# Substitutions at the interface of a nanobody and a STAS domain protein

An arginine projects from a helix of the target, a STAS domain-containing protein from Nocardiaceae, beside a hydrophobic patch and an exposed strand edge. The binder is a nanobody, numbered sequentially along its chain. This work is purely computational: all structures and binding outcomes are computed, not measured.

Target sequence: MPMSIATMDNAVRDDEAEFRLDTIVRSDGNNILRAFGELDMSTRAEFVHGLDRLAAVSSVVTIDLSEVSFVYSGVANAIVDATYTHPGKIVIHAPARSVRMVLDVLGAGDLFVDAPGS

Starting nanobody: QVQLVESGGGLVQPGGSLRLSCAASGFTFSKSYMNWVRQPPGKGLEWVSGISPKGTSRTYADSVEGRFTIIRDNDKKMVYLQMTSLKTEDTAVYYCARENPGSDDDIGTGFSVEGQGTQVTVSS

Modelled complex:
């Protein structure tokens, strides 16, 4: 949907349920990939591309899933695969239990940087 | 011919807000990564934020995270930088820039500054 100038004044965050990636680049190389919405078949490619590109230039990438409502197992598997491509570089912030359970089942449980249910 | 025209700068007090605009022409805007960069007084260019062609992937320097939001409107060929909680350290000339065609770089590494910029001054 196109946005007008007037709409821009009031609509900075009007699509909070929509898929989005926000990347925070820090001078210490501990960078953040913050995802929003659902990580599913339609968003997998953009998410994986963003993760791989960021990890290649980072000391550590925190995958911030605090605003993610759903993680399809194919995306969770891709996160696990990325840890083999980028050893020692990936950690996960996932406070929602449903998201943690999917990642835990698929072998990413050692990557969490927070307590369950945080 | 590529043109990028920045506007919306001004004098504001610390804690204030501004919205910068960038009007683009002369290239396929909807297929280009777009960036904001700034030049503080007496310093070189500092990358601030970037946005993917669809607007779904946005990248921020740590110094502006949580305070600045990059937005694009592909129909109007506009990029915006919504700035809030402004600090004296944000004083700079702000430029919008596109990523050069064919760049493989992921984050803020291949861009062209084409415009005159817009001055932002944050001062008591």
């Amino acid at each position: 949907m196109p946005m007008s100038i007037a709409t821009m004044d009031n609509a900075v965050r009007d699509d909070e349920a929509e898929f989005r990636l926000d990347t925070i680049v820090r001078s210490d190389g501990n960078n953040i990939l913050r995802a929003f919405g659902e990580l599913d078949m339609s968003t997998r490619a953009e998410f994986v591309h963003g993760l791989d590109r960021l990890a290649a230039v980072s000391s550590v990438v925190t995958i911030d899933l605090s605003e993610v409502s759903f993680v399809y197992s194919g995306v969770a598997n891709a996160i696990v695969d990325a840890t083999y491509t980028h050893p020692g570089k990936i950690v996960i912030h996932a406070p929602a239990r449903s998201v943690r359970m999917v990642l835990d089942v698929l072998g990413a449980g050692d990557l969490f940087v927070d307590a369950p249910g945080s | 011919q590529v043109q990028l025209v920045e506007s919306g700068g001004g004098l504001v007090q610390p804690g204030g807000s501004l919205r910068l605009s960038c009007a683009a022409s002369g290239f396929t805007f909807s297929k280009s990564y777009m960036n904001w960069v700034r030049q503080p007084p007496g310093k070189g260019l500092e990358w601030v934020s970037g946005i993917s062609p669809k607007g779904t992937s946005r990248t921020y320097a740590d110094s502006v995270e949580g305070r600045f939001t990059i937005i694009r409107d592909n129909d109007k060929k506009m990029v915006y930088l919504q700035m809030t909680s402004l600090k004296t350290e944000d004083t700079a000339v702000y430029y919008c820039a596109r990523e050069n065609p064919g760049s493989d770089d992921d984050i803020g590494t291949g861009f062209s500054v084409e415009g005159q910029g817009t001055q932002v001054t944050v001062s008591s």

Initially, binder T56, R58, Y60 and D62 form backbone hydrogen bonds along target L21, T23 and V25, while the helical arginine, R53, meets binder D105. Each design modifies the baseline, the best nanobody so far.

## 1. R58H, D106E and I107Y

Binder R58 forms a salt bridge with target D22 and lies against target R20. Binder D106 grazes target R53, and I107 rests on target V25 and L54. The substitutions are expected to hurt. No reliable pose emerges, so contacts cannot explain the loss.

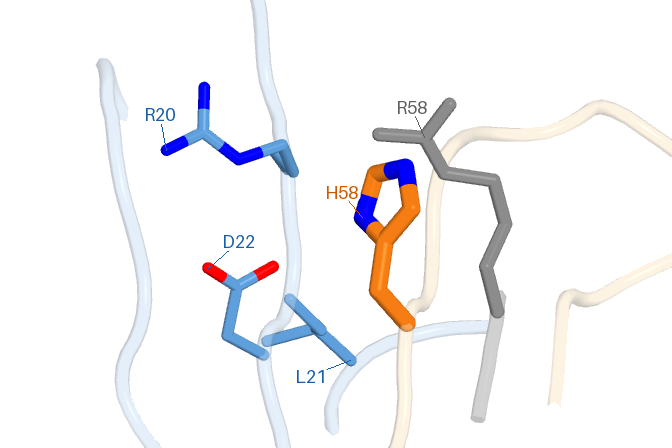
R58H is shown with the old side chain in gray, the new one in orange, and target R20, L21 and D22 in blue. Only one of the repeated predictions is pictured each time, with dashes for its possible hydrogen bonds; only those that persist from model to model count as bonds in the text.

## 2. Y33Q and R58E

Binder Y33 only brushes target R53, whereas R58 pairs with target D22. This design underperforms in silico. Its placement is uncertain, but a glutamate at 58 could be repelled by D22.

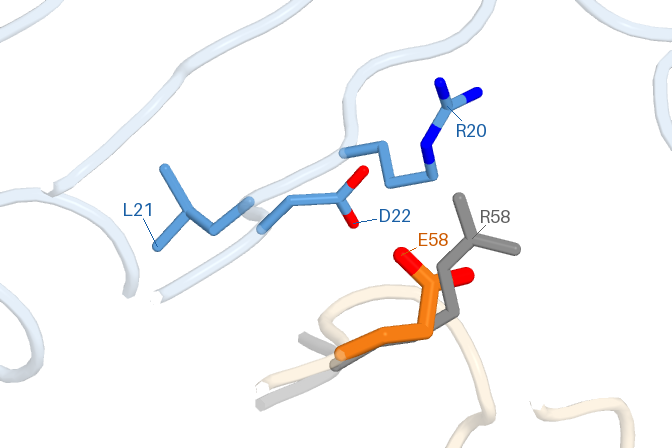
R58E is overlaid on the baseline pose near target R20, L21 and D22.

## 3. T56L, S57R and D106S

Binder T56 hydrogen-bonds to target E46 and the L21 backbone, S57 lightly touches both residues, and D106 skims target R53. The modelled interaction gets weaker, and the pose is unresolved. Leucine has no hydroxyl to offer E46, although the bulky arginine could equally be responsible.

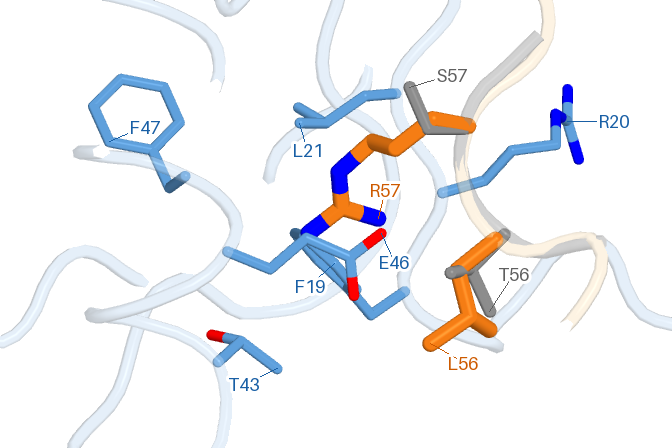
S57R and T56L are superimposed on the baseline pose beside target F19, L21 and E46.

## 4. Y33N, D106I and I107D

Binder Y33 and D106 sit at the fringe of target R53, while I107 contacts target V25 and L54. Predicted binding is about unchanged, and the baseline stays.

N33 has no steady partner, D107 keeps the V25 contact, and I106 now lies against R53 and L54. Binder Y60 also reaches target D22, and binder D104 gains a backbone hydrogen bond to R53. The isoleucine at 106 may compensate for the one removed from 107.

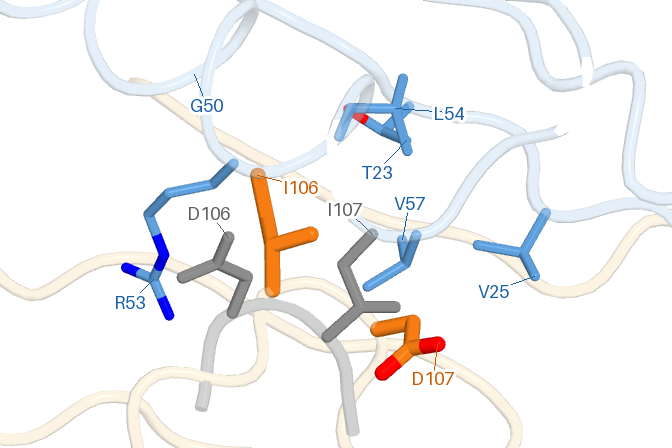
D106I and I107D appear with target V25, R53, L54 and V57.

## 5. S52D and R58S

Binder S52 is in marginal contact with target E46, and R58 spans target R20 and D22. The pair is predicted to destabilize the complex. No dependable structure results, but plausible causes are an acid placed near E46 and a serine too short to replace the arginine.

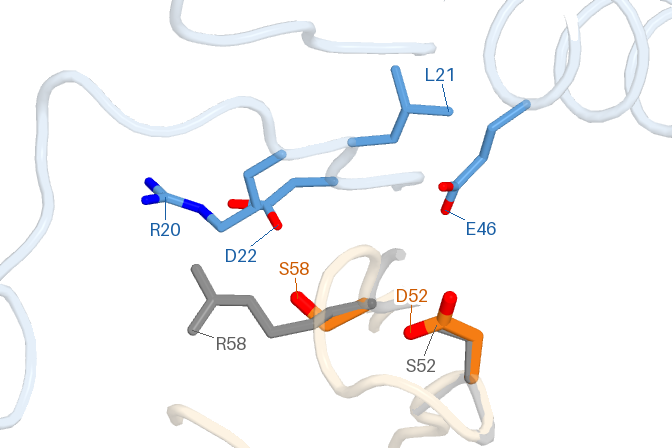
R58S and S52D are laid onto the baseline pose with target R20, D22 and E46.

## 6. R58K and D106E

Both substitutions preserve charge, at binder R58, the partner of target D22, and at D106, on the edge of target R53. The design performs about level with the baseline in silico and is not adopted.

K58 keeps the backbone bonds to target L21 and T23 but loses the D22 salt bridge, while E106 still only grazes R53. The bridge from binder E65 to target R34 also disappears. Neither bridge therefore seems essential.

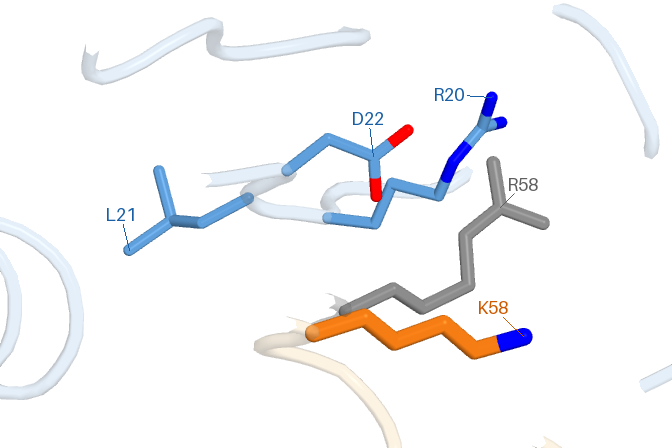
R58K is shown beside target R20, L21 and D22.

## 7. T56Y and D105F

Binder T56 hydrogen-bonds to target E46 and L21, and D105 has a backbone hydrogen bond to target R53. The design outperforms the starting nanobody in silico and becomes the baseline.

Y56 retains the L21 backbone bond and lies against target F19 and E46, while F105 covers target D52, R53 and A56. Both rings probably bury more surface, though their contributions cannot be separated. In this model, binder Y33 also hydrogen-bonds to target H49, and binder E99 forms a salt bridge with R53.

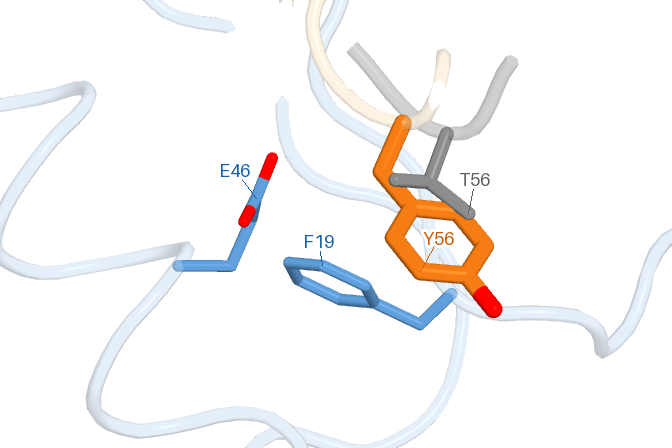
T56Y is shown with target F19 and E46.

## 8. F105S and I107E

Binder F105 covers target D52, R53 and A56, and I107 now sits against target R53, L54 and V57. The modelled interaction gets much weaker. There is no trustworthy pose, but making both residues polar probably costs the loop its hydrophobic contact with the helix. Unlike in design 4, no neighboring isoleucine is added.

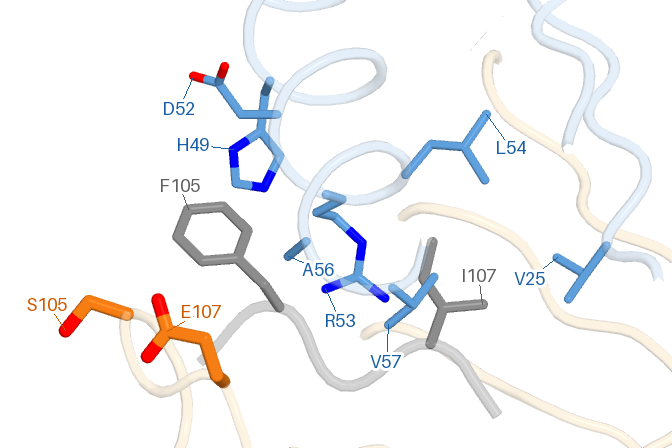
I107E and F105S are overlaid on the baseline pose near target D52, R53, L54, A56 and V57.

## 9. Y33Q and F105D

Binder Y33 and F105 both contact target R53, and Y33 also bonds to target H49. Replacing them is expected to hurt substantially, and the binding geometry is unclear. Aspartate restores the starting residue at 105, so the loss may combine a partial reversal of design 7 with removal of the Y33 contacts.

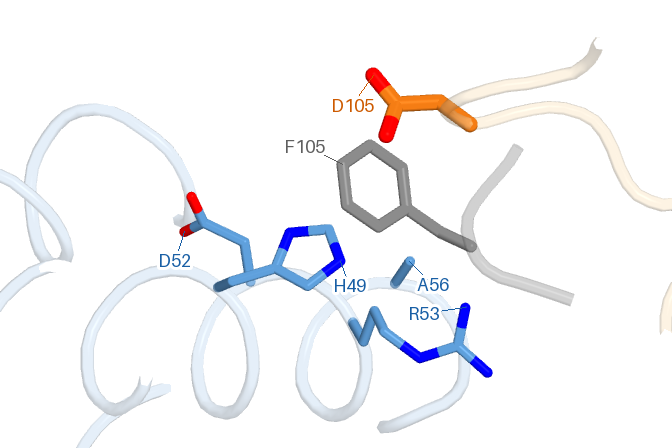
F105D is placed on the baseline pose among target H49, D52, R53 and A56.

## 10. S52R, Y56F and F105Y

Binder S52 hydrogen-bonds to target E46, Y56 rests on target F19 and E46, and F105 lies along the helix. The design underperforms by a wide margin in silico, with no credible pose. Both aromatic changes are conservative, which makes crowding by the arginine a suspect, but no substitution is isolated.

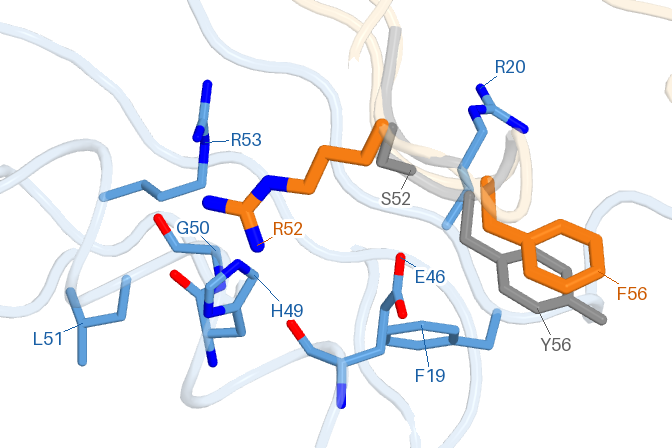
Y56F and S52R are superimposed on the baseline pose near target F19, E46, H49 and R53.

## 11. Y56D, R58K and F105L

Binder Y56 contacts target F19 and E46, R58 pairs with target D22, and F105 covers the surface around target R53. Together the substitutions are predicted to destabilize the complex severely, leaving the pose undetermined. Since K58 is tolerated in design 6, likelier causes are the loss of both rings and an aspartate next to E46.

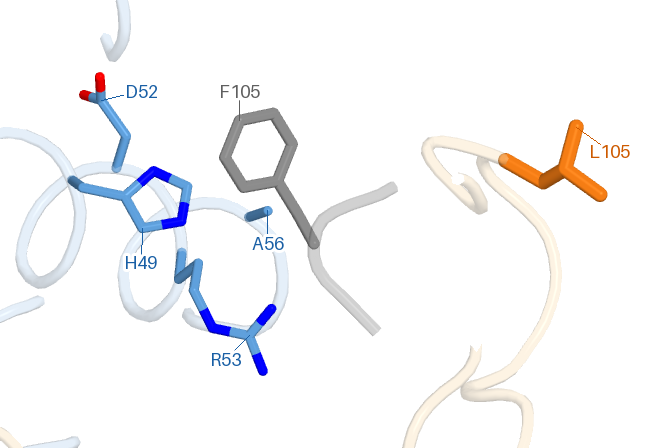
F105L is laid onto the baseline pose beside target H49, D52, R53 and A56.

## 12. Y33P and Y56T

Binder Y33 engages target H49 and R53, while Y56 leans on target F19 and E46. With both replaced, the modelled interaction gets weaker.

Binder T56 and S57 hydrogen-bond to E46, but the F19 contact is gone and P33 has no steady partner. Binder E99 loses its bridge to R53, and I107 leaves target R53 and L54. The added hydrogen bonds apparently cannot offset these losses.

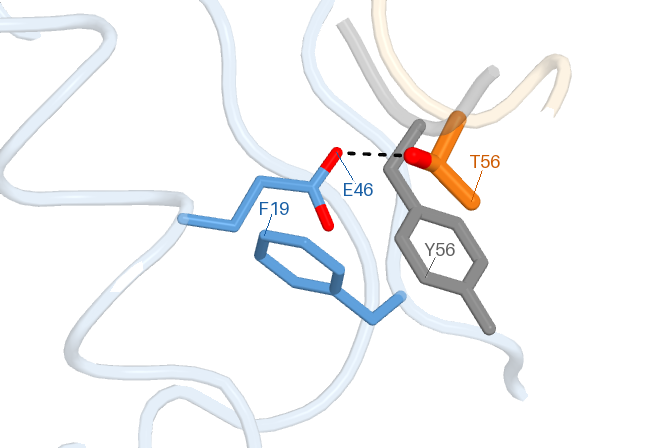
Y56T appears next to target F19 and E46.

## 13. R58L, T59K and I107F

On the strand, binder R58 pairs with target D22 and T59 touches target T23. Binder I107 fits against target R53, L54 and V57. The combination is expected to hurt greatly. Without a reliable pose, disruption at the strand cannot be distinguished from a poor fit of phenylalanine at the helix.

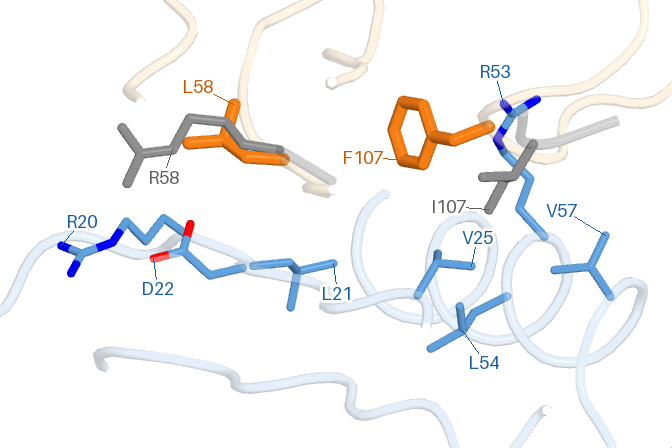
R58L and I107F are overlaid on the baseline pose with target R20, D22, R53, L54 and V57.

## 14. Y33A and I107L

Binder Y33 contacts target H49 and R53, and I107 meets target R53, L54 and V57. The substitutions are predicted to destabilize the complex.

A33 makes no lasting contact, L107 keeps only target V57, and binder E99 again loses its bridge to R53. Similar losses occur in design 12 with I107 intact, suggesting that the ring at 33 helps organize this region and that leucine need not be the cause.

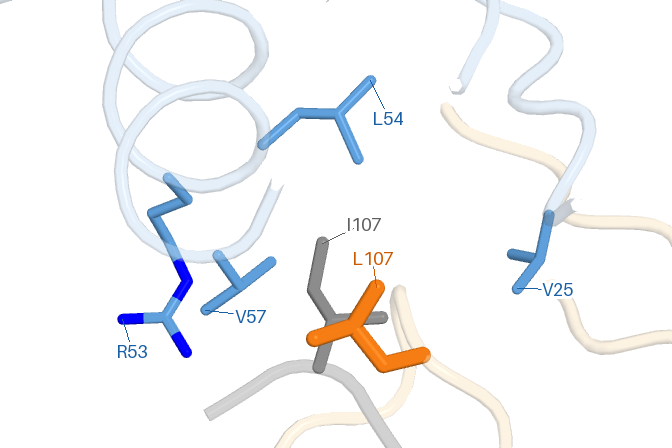
I107L is shown among target V25, R53, L54 and V57.

## 15. Y33W and R58H

Binder Y33 bonds to target H49 and rests on R53, while binder R58 bridges to target D22. In silico, the design underperforms the baseline.

H58 preserves the backbone pairing and hydrogen-bonds to D22. W33 stays on R53 but loses the H49 bond, and binder I107 slips off target R53 and L54. A larger ring may not reproduce the fit of tyrosine, although H58 could share responsibility.

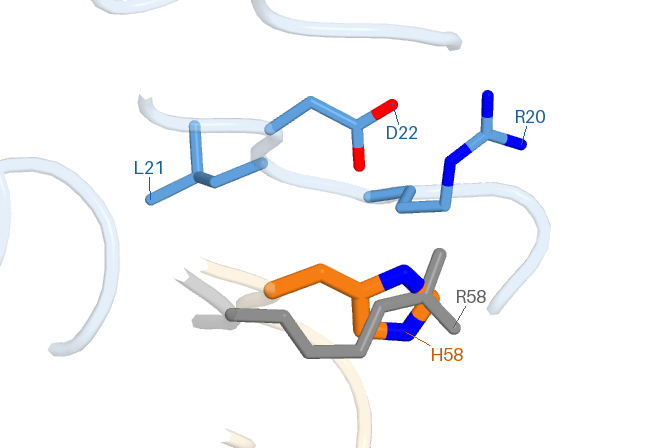
R58H appears with target R20, L21 and D22.

## 16. S57V, F105R and D106E

Binder S57 lies against target L21, F105 covers target D52, R53 and A56, and D106 just reaches R53. The modelled interaction gets much stronger, and all three substitutions enter the baseline.

Binder V57 keeps the L21 contact, E106 reaches target V57, and R105 only brushes R53. Binder R58 now rests on target R20 without its D22 bridge, and binder Y60 leaves target I24. These contacts do not readily explain so large a gain. Valine may help because it favors strand conformations and suits a leucine neighbor.

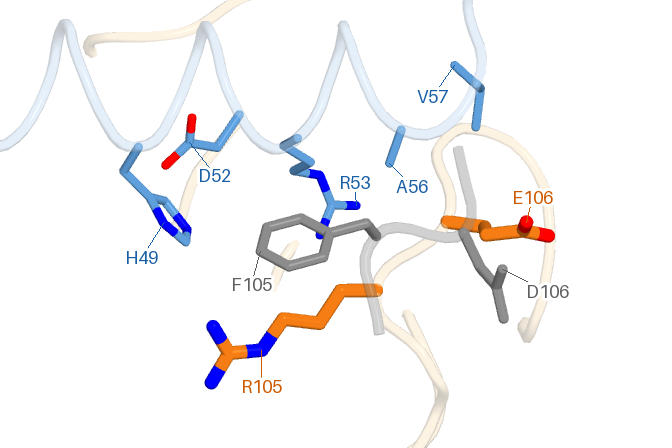
F105R and D106E are shown with target D52, R53, A56 and V57.

## 17. V57S, G102D and R105F

Binder V57 contacts target L21, G102 has no steady partner, and R105 skims target R53. This design is predicted to destabilize the complex markedly.

S57 still touches L21, F105 rests on R53, and D102 finds no partner. The bridge from binder R58 to target D22 returns, as does the contact of binder Y60 with target I24. Because E106 remains, binder V57, R105 or both probably matter to the preceding gain, though replacing glycine may itself strain the loop.

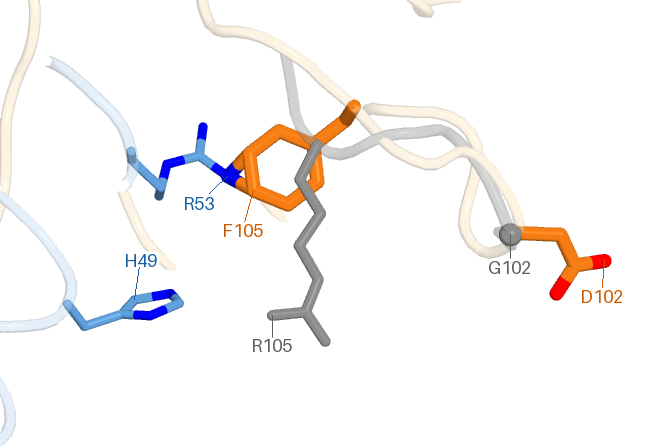
R105F and G102D are shown with target H49 and R53.

## The resulting nanobody

Design 16 is the best overall, carrying T56Y, S57V, D105R and D106E relative to the start. It far outperforms the starting nanobody in silico, and its interface is predicted with moderate confidence.

Final sequence: QVQLVESGGGLVQPGGSLRLSCAASGFTFSKSYMNWVRQPPGKGLEWVSGISPKGYVRTYADSVEGRFTIIRDNDKKMVYLQMTSLKTEDTAVYYCARENPGSDREIGTGFSVEGQGTQVTVSS

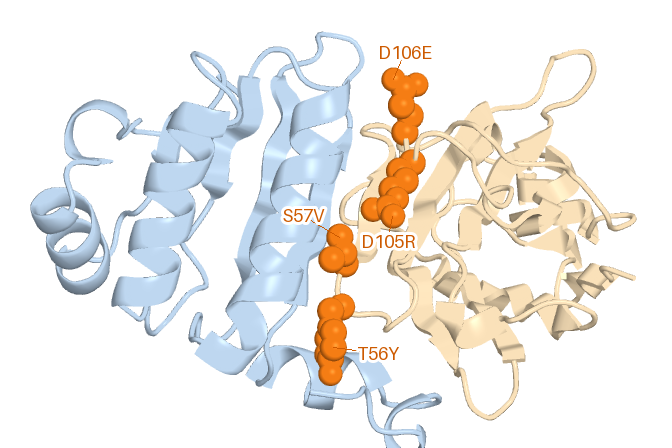
The whole final complex shows the target in pale blue, the binder in pale orange, and side chains that differ from the start as orange spheres.

## What the target wants from a binder

The predictions favor backbone pairing of binder positions 56, 58, 60 and 62 with target L21, T23 and V25. The preferred side chains here are tyrosine at 56, against target F19 and E46, and probably valine at 57, against L21. A long, positive side chain suits 58, although its salt bridge appears dispensable.

At the helix, the models favor binder Y33 against target H49 and R53, an acid at 99 paired with R53, and isoleucine at 107 on target L54 and V57. Position 105 need not be aromatic, since the best design combines arginine there with glutamate at 106.

Because substitutions always come in groups, the cautions are inferences. The predictions argue against replacing binder S52, removing Y33 once it engages the helix, putting a small or acidic residue at 56, losing the positive charge at 58, or leaving positions 105 to 107 without a hydrophobic side chain.